# Reading the interface between a minibinder and FliS

The binder covers a mostly helical surface of FliS, a bacterial flagellar secretion chaperone. Nonpolar side chains, including a tryptophan and several leucines, lie there among acidic and polar ones. The binder, a 79-residue miniprotein, meets this surface mainly with its first and fourth helices.

Target sequence: MKDGYTAYQTANIDTADQGKLILIAYDVAIKHCRLALEIFADRTKAEERTKHLFKVQDAVAELMGALRLDVGDIAKNLYRLYEYMNWRLVNAGIKQKPEHVQEVLGYLTDLRGAWKDAVESIKAQKKVSMDNGQPASIAVSG

Starting binder: MTRRRLRIVLDVLFALAEMNGIEIDPDFQRELERRFDDDEPNEDIAEFAIERMRKGGPFMRELGAVLREIWDREEAEDQ

Predicted complex (target, then binder):
């Protein structure tokens, strides 16, 4: 049972599926940050702006659930960052400060980039390993 | 590379490890937090993390190579 579960986790490193779902959530959050910023100064669109900010918060909540941040101690840094971003979004709406949304957009952009880079690098490493045949333990060094 | 960018990249890599059932050594995490709190140079923090990840299991070593690749690319952009 546990050996099967461990092999499943190891063999199920299909980062394309995991990365795709995560990247989609970041793309949603980034899109709505940008939409909120585009209309931020327009006082006639305050309700529309608020709806965009809520959609950013919803996407962040999906990321927190998908990453198991609400159950694990090890991912505390990401959990605290997501909490901070949500706090900034709430304050951006109340205090009408677009720089709070700009800061959140920056974090989301960096996070998305890091996830994309990690997924693509792992995928490229697995492709090289398959082209060179079965990896041996010494192949790791070089 | 900025302090914020380095922290985010490390947090993402640790999340990837956890999602794949790999427990991160608490001493590793604590030492990283200490180095960030002590405002050590990004270069020193990145080298420490890369070296420590190279001593881990196969997936952790892959993540260390990812960190190296991201770091090297961002150094080139700084030029």
């Amino acid at each position: 049972m546990k050996d099967g579960y461990t092999a499943y986790q190891t063999a199920n490193i299909d980062t394309a599926d995991q990365g795709k779902l995560i990247l989609i959530a970041y793309d949603v959050a980034i899109k709505h940050c940008r939409l909120a910023l585009e209309i931020f100064a327009d006082r006639t669109k305050a309700e529309e702006r608020t709806k965009h900010l809520f959609k950013v918060q919803d996407a962040v909540a999906e990321l927190m659930g998908a990453l198991r941040l609400d159950v694990g101690d090890i991912a505390k840094n990401l959990y605290r960052l997501y909490e901070y971003m949500n706090w900034r979004l709430v304050n951006a709406g109340i205090k009408q400060k677009p720089e709070h949304v700009q800061e959140v957009l920056g974090y989301l952009t960096d996070l998305r980039g890091a996830w994309k880079d990690a997924v693509e690098s792992i995928k490229a490493q697995k492709k090289v390993s398959m082209d060179n045949g079965q990896p041996a333990s010494i192949a790791v060094s070089g | 590379m900025t302090r914020r960018r380095l922290r985010i990249v490390l947090d993402v890599l640790f999340a990837l490890a956890e999602m794949n059932g790999i427990e991160i050594d608490p001493d590793f995490q604590r030492e990283l937090e200490r180095r960030f709190d002590d405002d050590e140079p990004n270069e020193d923090i990145a080298e420490f993390a890369i070296e420590r990840m190279r001593k881990g299991g196969p997936f952790m070593r892959e993540l260390g190579a990812v960190l190296r690749e991201i770091w090297d690319r961002e150094e080139a952009e700084d030029q």

All structures here are computed, and every verdict on binding rests on a prediction about the interface, with nothing measured. Each mutant is made from the best design so far, called the parent, and compared with it. Changes are always in the binder.

## Helix 1 along the nonpolar face

Problem: Binder Asp11 hydrogen-bonds to target Asn77 and lies against both Asn77 and Leu78. What does Asp11→Met do?

Solution: The predicted effect is positive, and this mutant becomes the parent. Met11 gives up the hydrogen bond but still touches both target residues. A flexible, nonpolar chain probably suits the neighbouring leucine better than a carboxylate, which is costly to remove from water.

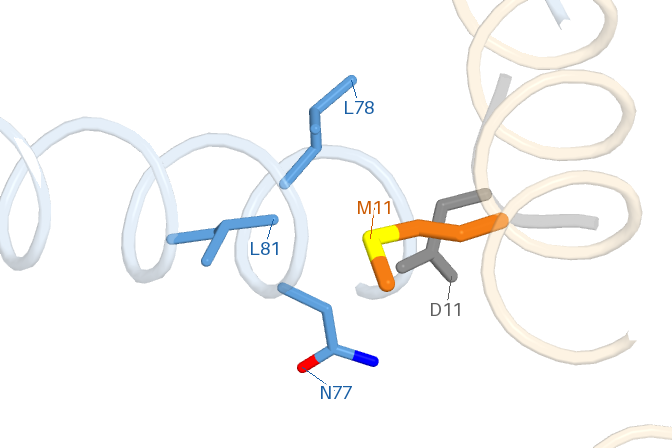
Asp11→Met beside target Asn77, Leu78 and Leu81, with the old side chain gray, the new one orange and target residues blue. Each close-up shows one of several predicted models, with close polar atoms joined by dashes; some don't hold up in repeat predictions, and the text doesn't count them.

Problem: Val12 rests on target Ala114 and Trp115, and Leu16 on Trp115. Glu18 touches target Val71 and Gly72 and hydrogen-bonds to the Ala75 backbone. How does Val12→Ile/Leu16→Val/Glu18→Ser fare?

Solution: It is expected to hurt. Ile12 additionally reaches target Leu78 and Leu111, Val16 stays on Trp115, and Ser18 keeps only Val71. Crowding at 12 or a smaller side chain at 16 could be responsible, but the changes cannot be separated.

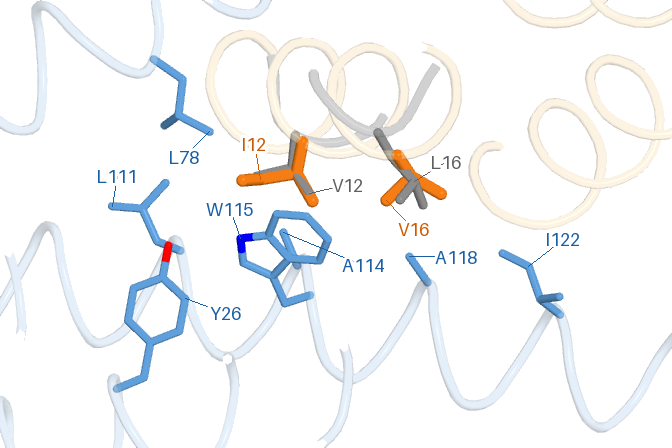
Val12→Ile and Leu16→Val among target Leu78, Leu111, Ala114 and Trp115.

Problem: What follows from Val12→Ala alone, at the same spot on target Ala114 and Trp115?

Solution: The predicted effect is strongly negative, and the binder has no reliable modelled placement. Removing two methyl groups probably leaves a gap beside the tryptophan, suggesting that a close fit here matters greatly.

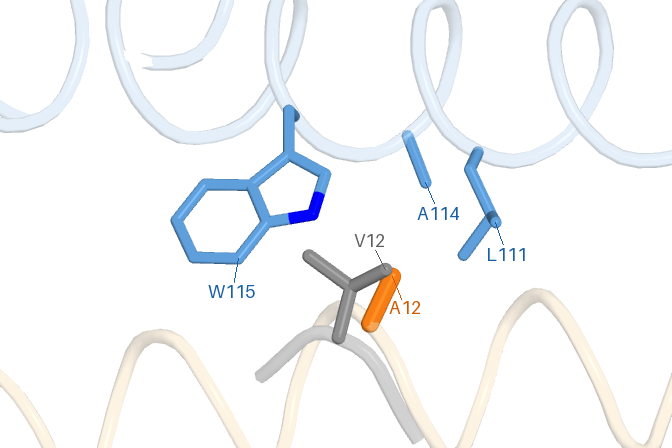
Val12→Ala near target Leu111, Ala114 and Trp115.

## Helix 4 and the edges of the site

Problem: Glu62 only grazes target Ile122 and Gln125. What is the effect of Glu62→Tyr?

Solution: The change is expected to hurt. Tyr62 lies against both target residues and hydrogen-bonds to the Ile122 backbone, so the contacts do not explain the loss. A fuller interface need not be a better one.

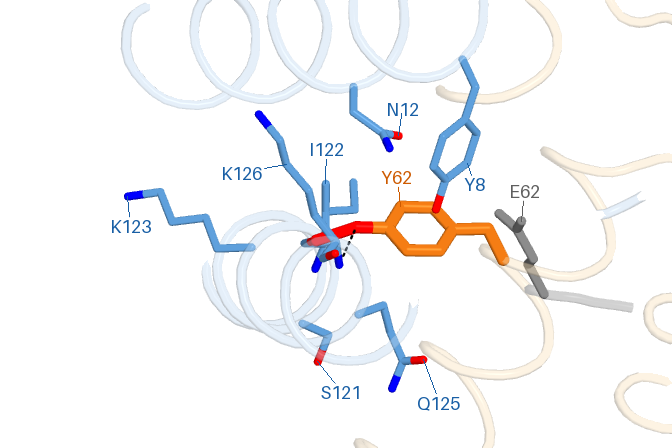
Glu62→Tyr beside target Ile122, Gln125 and Lys126.

Problem: Phe14 leans on target Ile74, Glu62 brushes Ile122 and Gln125, and Glu69 hydrogen-bonds to Ser121. What about Phe14→Met/Glu62→Arg/Glu69→Gln?

Solution: The predicted effect is about neutral, so the parent stays. Met14 keeps target Ile74, Arg62 hydrogen-bonds to Gln125, and Gln69 hardly reaches Ser121. Binder Arg4 also loses its bond to the target Gly106 backbone. Gains and losses may cancel.

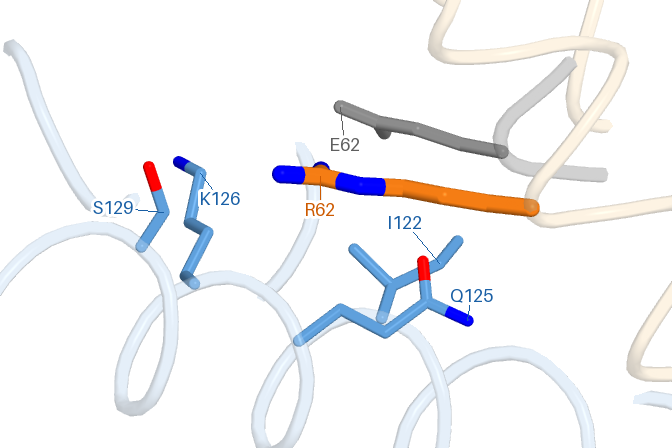
Glu62→Arg near target Ile122, Gln125 and Lys126.

Problem: Glu62→Asp shortens the side chain that skims target Ile122 and Gln125 while keeping its charge. What results?

Solution: Predicted binding is essentially unchanged. Asp62 makes only glancing contact with those residues and target Lys126. Neither acid seems to contribute much here.

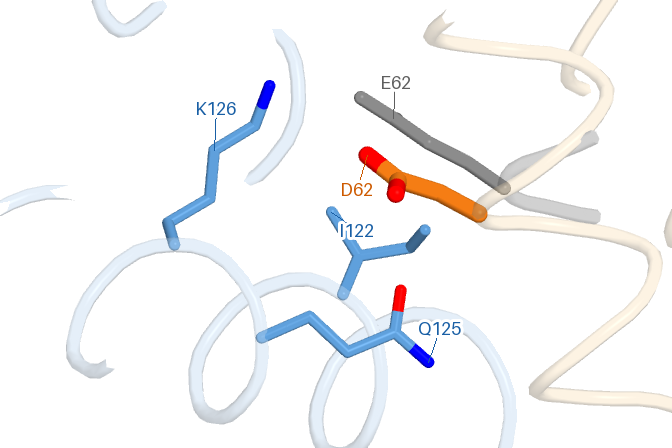
Glu62→Asp with target Ile122, Gln125 and Lys126.

Problem: Phe14 touches target Ile74, and Glu18 meets Val71, Gly72 and the Ala75 backbone. Ala65 grazes target Gln125, while Arg73 forms a salt bridge with Asp117. How does Phe14→Val/Glu18→Arg/Ala65→Arg/Arg73→Pro compare?

Solution: Little difference is predicted. Val14 holds on to target Ile74, Arg18 brushes Gly72 and Asp73, Arg65 brushes Gln125, and Pro73 has no lasting contact. The lost salt bridge and backbone hydrogen bond appear dispensable, perhaps because water competes for them.

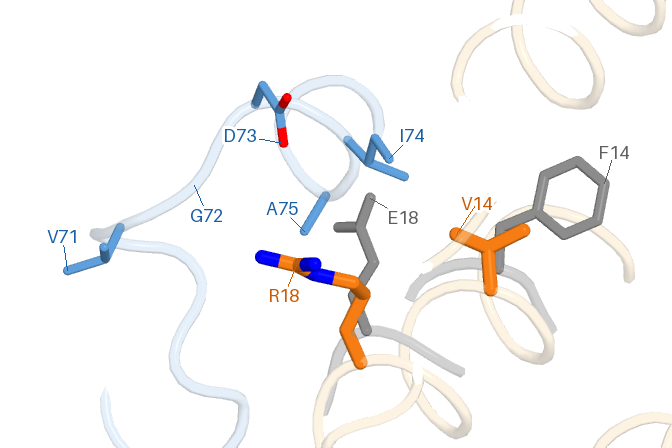
Glu18→Arg and Phe14→Val along the target stretch from Val71 to Ala75.

## Where helices 1 and 4 meet the target

Problem: In the parent, Ile8 sits against target Asp110 and Leu111. What does Ile8→Val do?

Solution: Its predicted effect is negative. Val8 retains only target Leu111. With one carbon fewer, it probably fills this part of the surface less well.

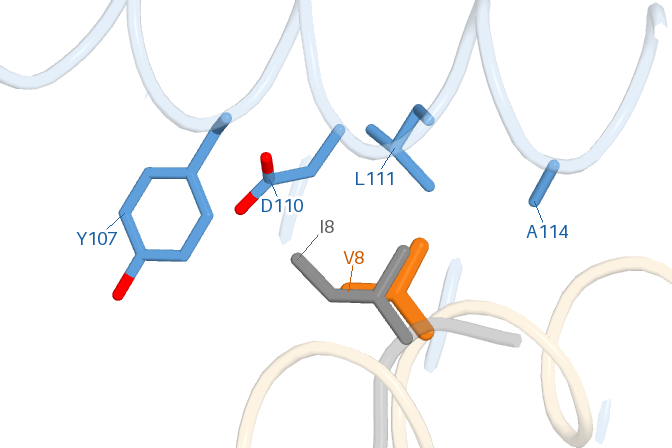
Ile8→Val among target Tyr107, Asp110, Leu111 and Ala114.

Problem: Arg4 lies on target Tyr107, pairs with Asp110 and hydrogen-bonds to the Gly106 backbone. Arg5 bonds to the target Asp110 backbone, Ile24 has no stable contact, and Val66 touches Ala118 and Ser121. What comes of Arg4→Lys/Arg5→Lys/Ile24→Glu/Val66→Ile?

Solution: This set is expected to hurt badly, and no trustworthy complex emerges. Lysine keeps the charge but lacks arginine's flat, multiply hydrogen-bonding end. That may matter, though the other changes could also be to blame.

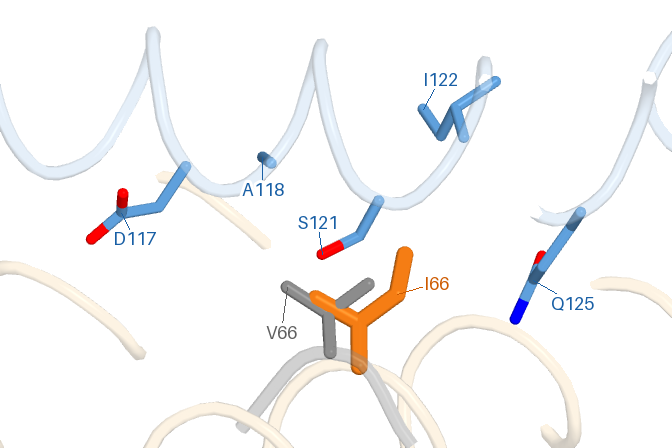
Val66→Ile near target Asp117, Ala118, Ser121 and Ile122.

Problem: Arg4 engages target Gly106, Tyr107 and Asp110, Val12 sits on Ala114 and Trp115, and Glu69 bonds to Ser121. What is expected of Arg4→Ile/Val12→Met/Glu69→Ser?

Solution: A large negative effect is predicted, with the binder's position left uncertain. Isoleucine cannot form the salt bridge, and methionine may fit poorly in valine's place. Neither explanation is tested separately.

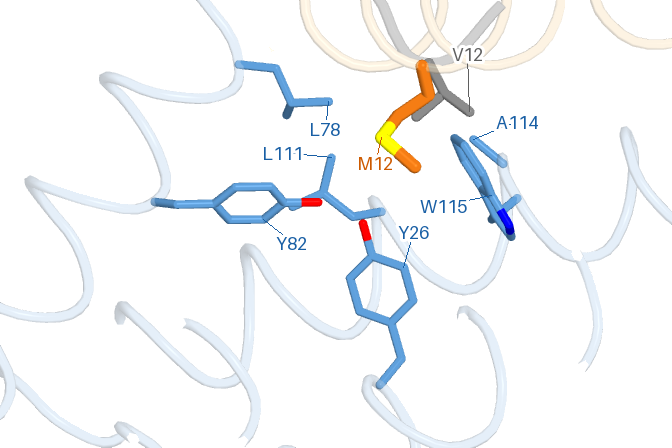
Val12→Met surrounded by target Leu78, Leu111, Ala114 and Trp115.

Problem: Glu18 meets target Val71, Gly72 and Ala75, and Met19 lies on Ile22 and Trp115. Gly21, in a binder loop, has no regular partner, and Ala65 skims target Gln125. How does Glu18→Ala/Met19→Tyr/Gly21→Ala/Ala65→Thr fare?

Solution: The mutant is expected to hurt binding severely and yields no dependable pose. A rigid tyrosine may not fit where methionine bends against the tryptophan, or losing glycine may strain the loop.

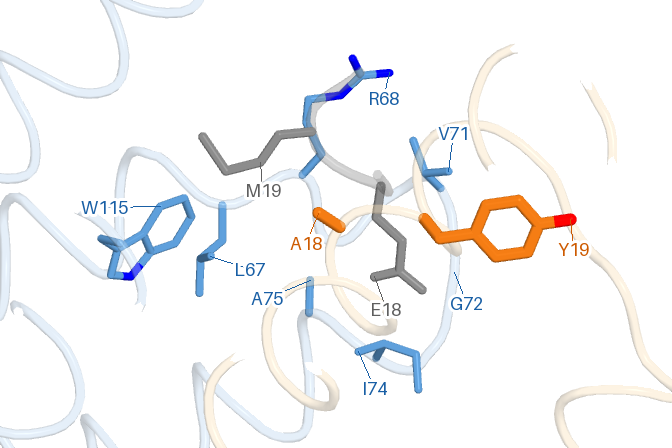
Glu18→Ala and Met19→Tyr, overlaid on the parent's pose, near target Leu67, Val71, Ile74 and Trp115.

Problem: Glu18 contacts target Val71, Gly72 and Ala75, Glu62 grazes Ile122 and Gln125, and Val66 rests on Ala118 and Ser121. What does Glu18→Gln/Glu62→Arg/Val66→Met do?

Solution: The predicted effect is negative. Gln18 keeps only target Val71, Arg62 touches Gln125, and Met66 extends its contacts to Ile122. Arg62 and the loss of Glu18 each appeared in neutral mutants, so bulk at 66 is a plausible but unproven cause.

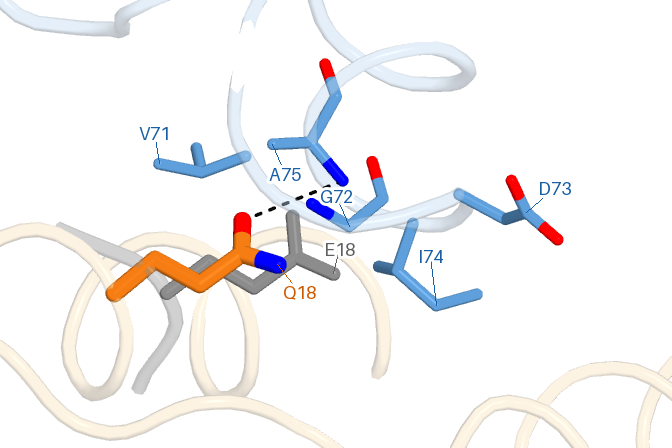
Glu18→Gln beside target Val71, Gly72 and Ala75.

Problem: Ile8 touches target Asp110 and Leu111, Glu62 skims Ile122 and Gln125, and Val66 meets Ala118 and Ser121. Asp78 has no consistent target contact. What follows from Ile8→Phe/Glu62→Leu/Val66→Ala/Asp78→Ala?

Solution: The combination is expected to help greatly and becomes the parent. Phe8 spans target Leu81, Tyr107, Asp110 and Leu111, while Leu62 lies on Ile122, Gln125 and Lys126. Ala66 touches target Ser121 and bonds to it through its own backbone, and Ala78 stays out of contact. Binder Val9, Pro58 and Ala65 gain contacts with target Ala114, Ile138 and Gln125, respectively.

The ring probably fills space that valine left open, and a smaller residue at 66 may let helix 4 settle closer. No one change can claim the credit.

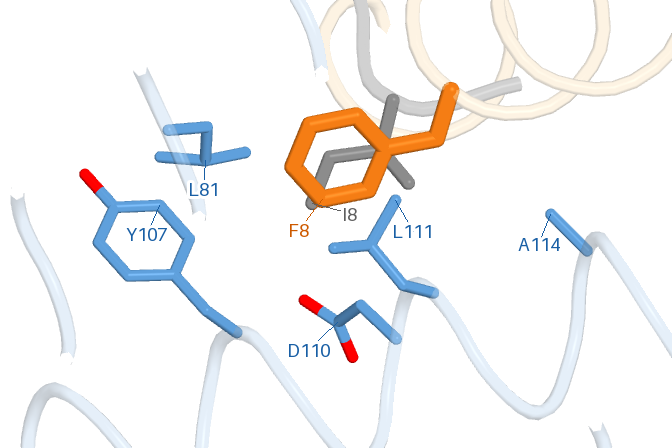
Ile8→Phe among target Leu81, Tyr107, Asp110 and Leu111.

## The ends of helix 1 and the surrounding rim

Problem: Arg4 still engages target Gly106, Tyr107 and Asp110. Leu13 touches target Ala118, Asn20 brushes Thr15, and Glu23 has no stable partner. What about Arg4→His/Leu13→Phe/Asn20→Tyr/Glu23→Ser?

Solution: The predicted effect is sharply negative, with no credible docking. Histidine is short and mostly uncharged, so it probably replaces arginine poorly. The two larger rings at 13 and 20 could also crowd the interface.

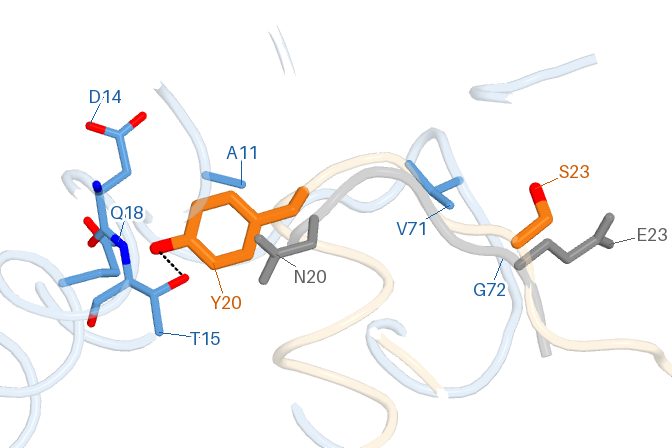
Asn20→Tyr and Glu23→Ser near target Asp14, Thr15, Gln18 and Val71.

Problem: Phe14 and Gln29 both touch target Ile74, Phe59 grazes Ile138, and Leu63 rests on Ile122. How does Phe14→Tyr/Gln29→Val/Phe59→Glu/Leu63→Ile compare?

Solution: It is expected neither to help nor to hurt, and is not kept. Tyr14 and Val29 remain on target Ile74. Glu59 meets target Ala11 and Ile13 and bonds to the Asn12 backbone, Ile63 shifts to Ile13, and binder Pro58 loses target Ile138. This edge seems able to trade partners at little cost.

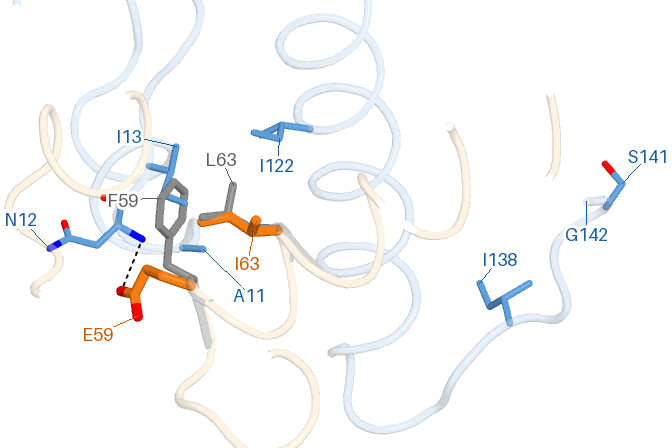
Phe59→Glu and Leu63→Ile with target Ala11, Asn12, Ile13, Ile122 and Ile138.

Problem: Arg4 contacts target Gly106, Tyr107 and Asp110, Ile24 has no regular partner, and Glu74 sits near the like charge of target Asp117. What does Arg4→Asp/Ile24→Lys/Glu74→Gly do?

Solution: On balance it is expected to hurt. Asp4 and Gly74 make no lasting contacts, and binder Pro58 loses target Ile138. Lys24 gains a salt bridge and a backbone hydrogen bond with target Asp70 and touches Val71. Replacing Arg4 with an acid near target Asp110 may outweigh those gains.

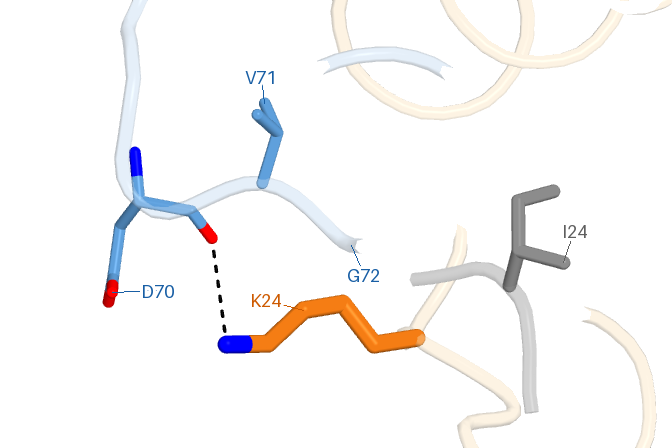
Ile24→Lys beside target Asp70, Val71 and Gly72, with the parent overlaid on the mutant's pose.

Problem: Glu18 now lies on target Val71 and Ala65 on Gln125, while Ala46, in helix 3, has no steady target contact. What results from Glu18→Gly/Ala46→Val/Ala65→Gly?

Solution: The predicted effect is positive, making this the parent. Gly18 only brushes target Arg68 and Val71, Gly65 brushes Ser121 and Gln125, and Val46 remains out of contact. Binder Gln29 gains a hydrogen bond to the target Val71 backbone. The Leu62 backbone bonds to target Gln125, although Leu62 leaves Ile122 and binder Ala66 no longer rests on Ser121. Trimming side chains may let the binder reseat, but the individual contributions are unknown.

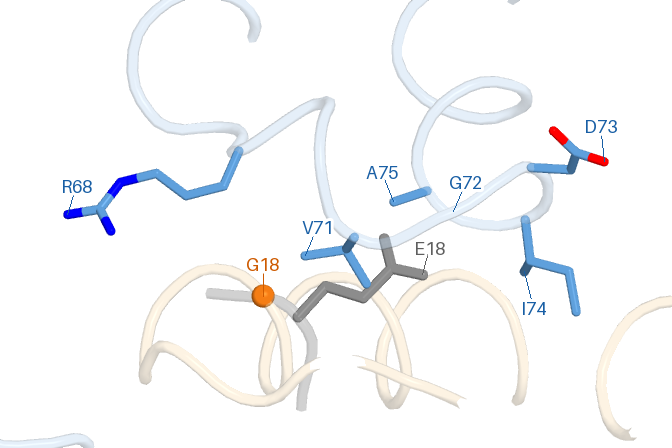
Glu18→Gly near target Arg68, Val71 and Gly72.

Problem: Val12 sits on target Ala114 and Trp115, Ile24 grazes Val71, Gly65 skims Ser121 and Gln125, and Glu74 lies near Asp117. How does Val12→Leu/Ile24→Thr/Gly65→Phe/Glu74→Asp fare?

Solution: It is expected to hurt a great deal, and the complex cannot be modelled with confidence. Leucine may be the wrong shape for valine's niche, and a ring at 65 could push helix 4 away.

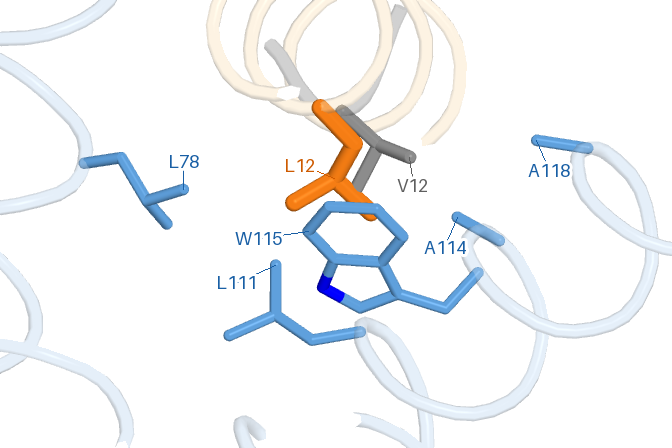
Val12→Leu among target Leu78, Leu111, Ala114 and Trp115.

## The whole interface

The best design carries Ile8→Phe/Asp11→Met/Glu18→Gly/Ala46→Val/Glu62→Leu/Ala65→Gly/Val66→Ala/Asp78→Ala. Its interface is confidently modelled, and it is predicted to bind far better than the starting design.

Final binder: MTRRRLRFVLMVLFALAGMNGIEIDPDFQRELERRFDDDEPNEDIVEFAIERMRKGGPFMRLLGGALREIWDREEAEAQ

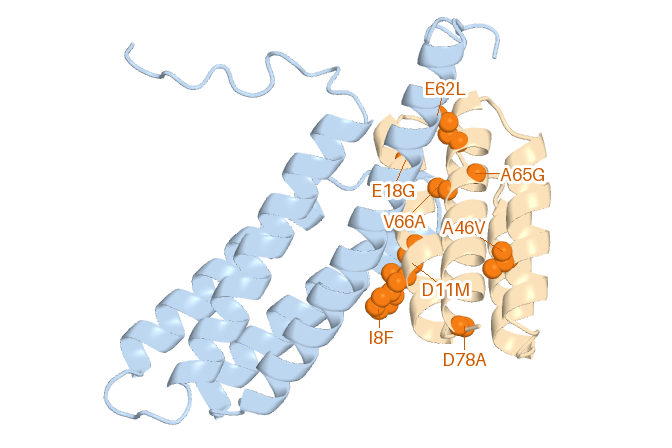
The final complex, with the target pale blue, the binder pale orange and side chains that differ from the start as orange spheres.

The predictions favor a closely fitted nonpolar face on helix 1. Binder position 8 suits a large side chain such as phenylalanine against target Leu81, Tyr107 and Leu111, and position 11 prefers methionine to aspartate beside target Leu78. Valine is favored at 12, with binder Ala15, Leu16 and Met19 joining it around target Trp115. Arginine is favored at 4, facing target Tyr107 and Asp110. Every mutant replacing Val12 or Arg4 is predicted to be worse, although only Val12→Ala isolates the cause.

On helix 4, the predictions favor leucine at 62 with small residues at 65 and 66, on evidence from combined changes. Binder positions 14 and 59 appear tolerant. They argue against shrinking 8 or 12, placing tyrosine at 62, or giving up Arg4 for a new salt bridge at the rim.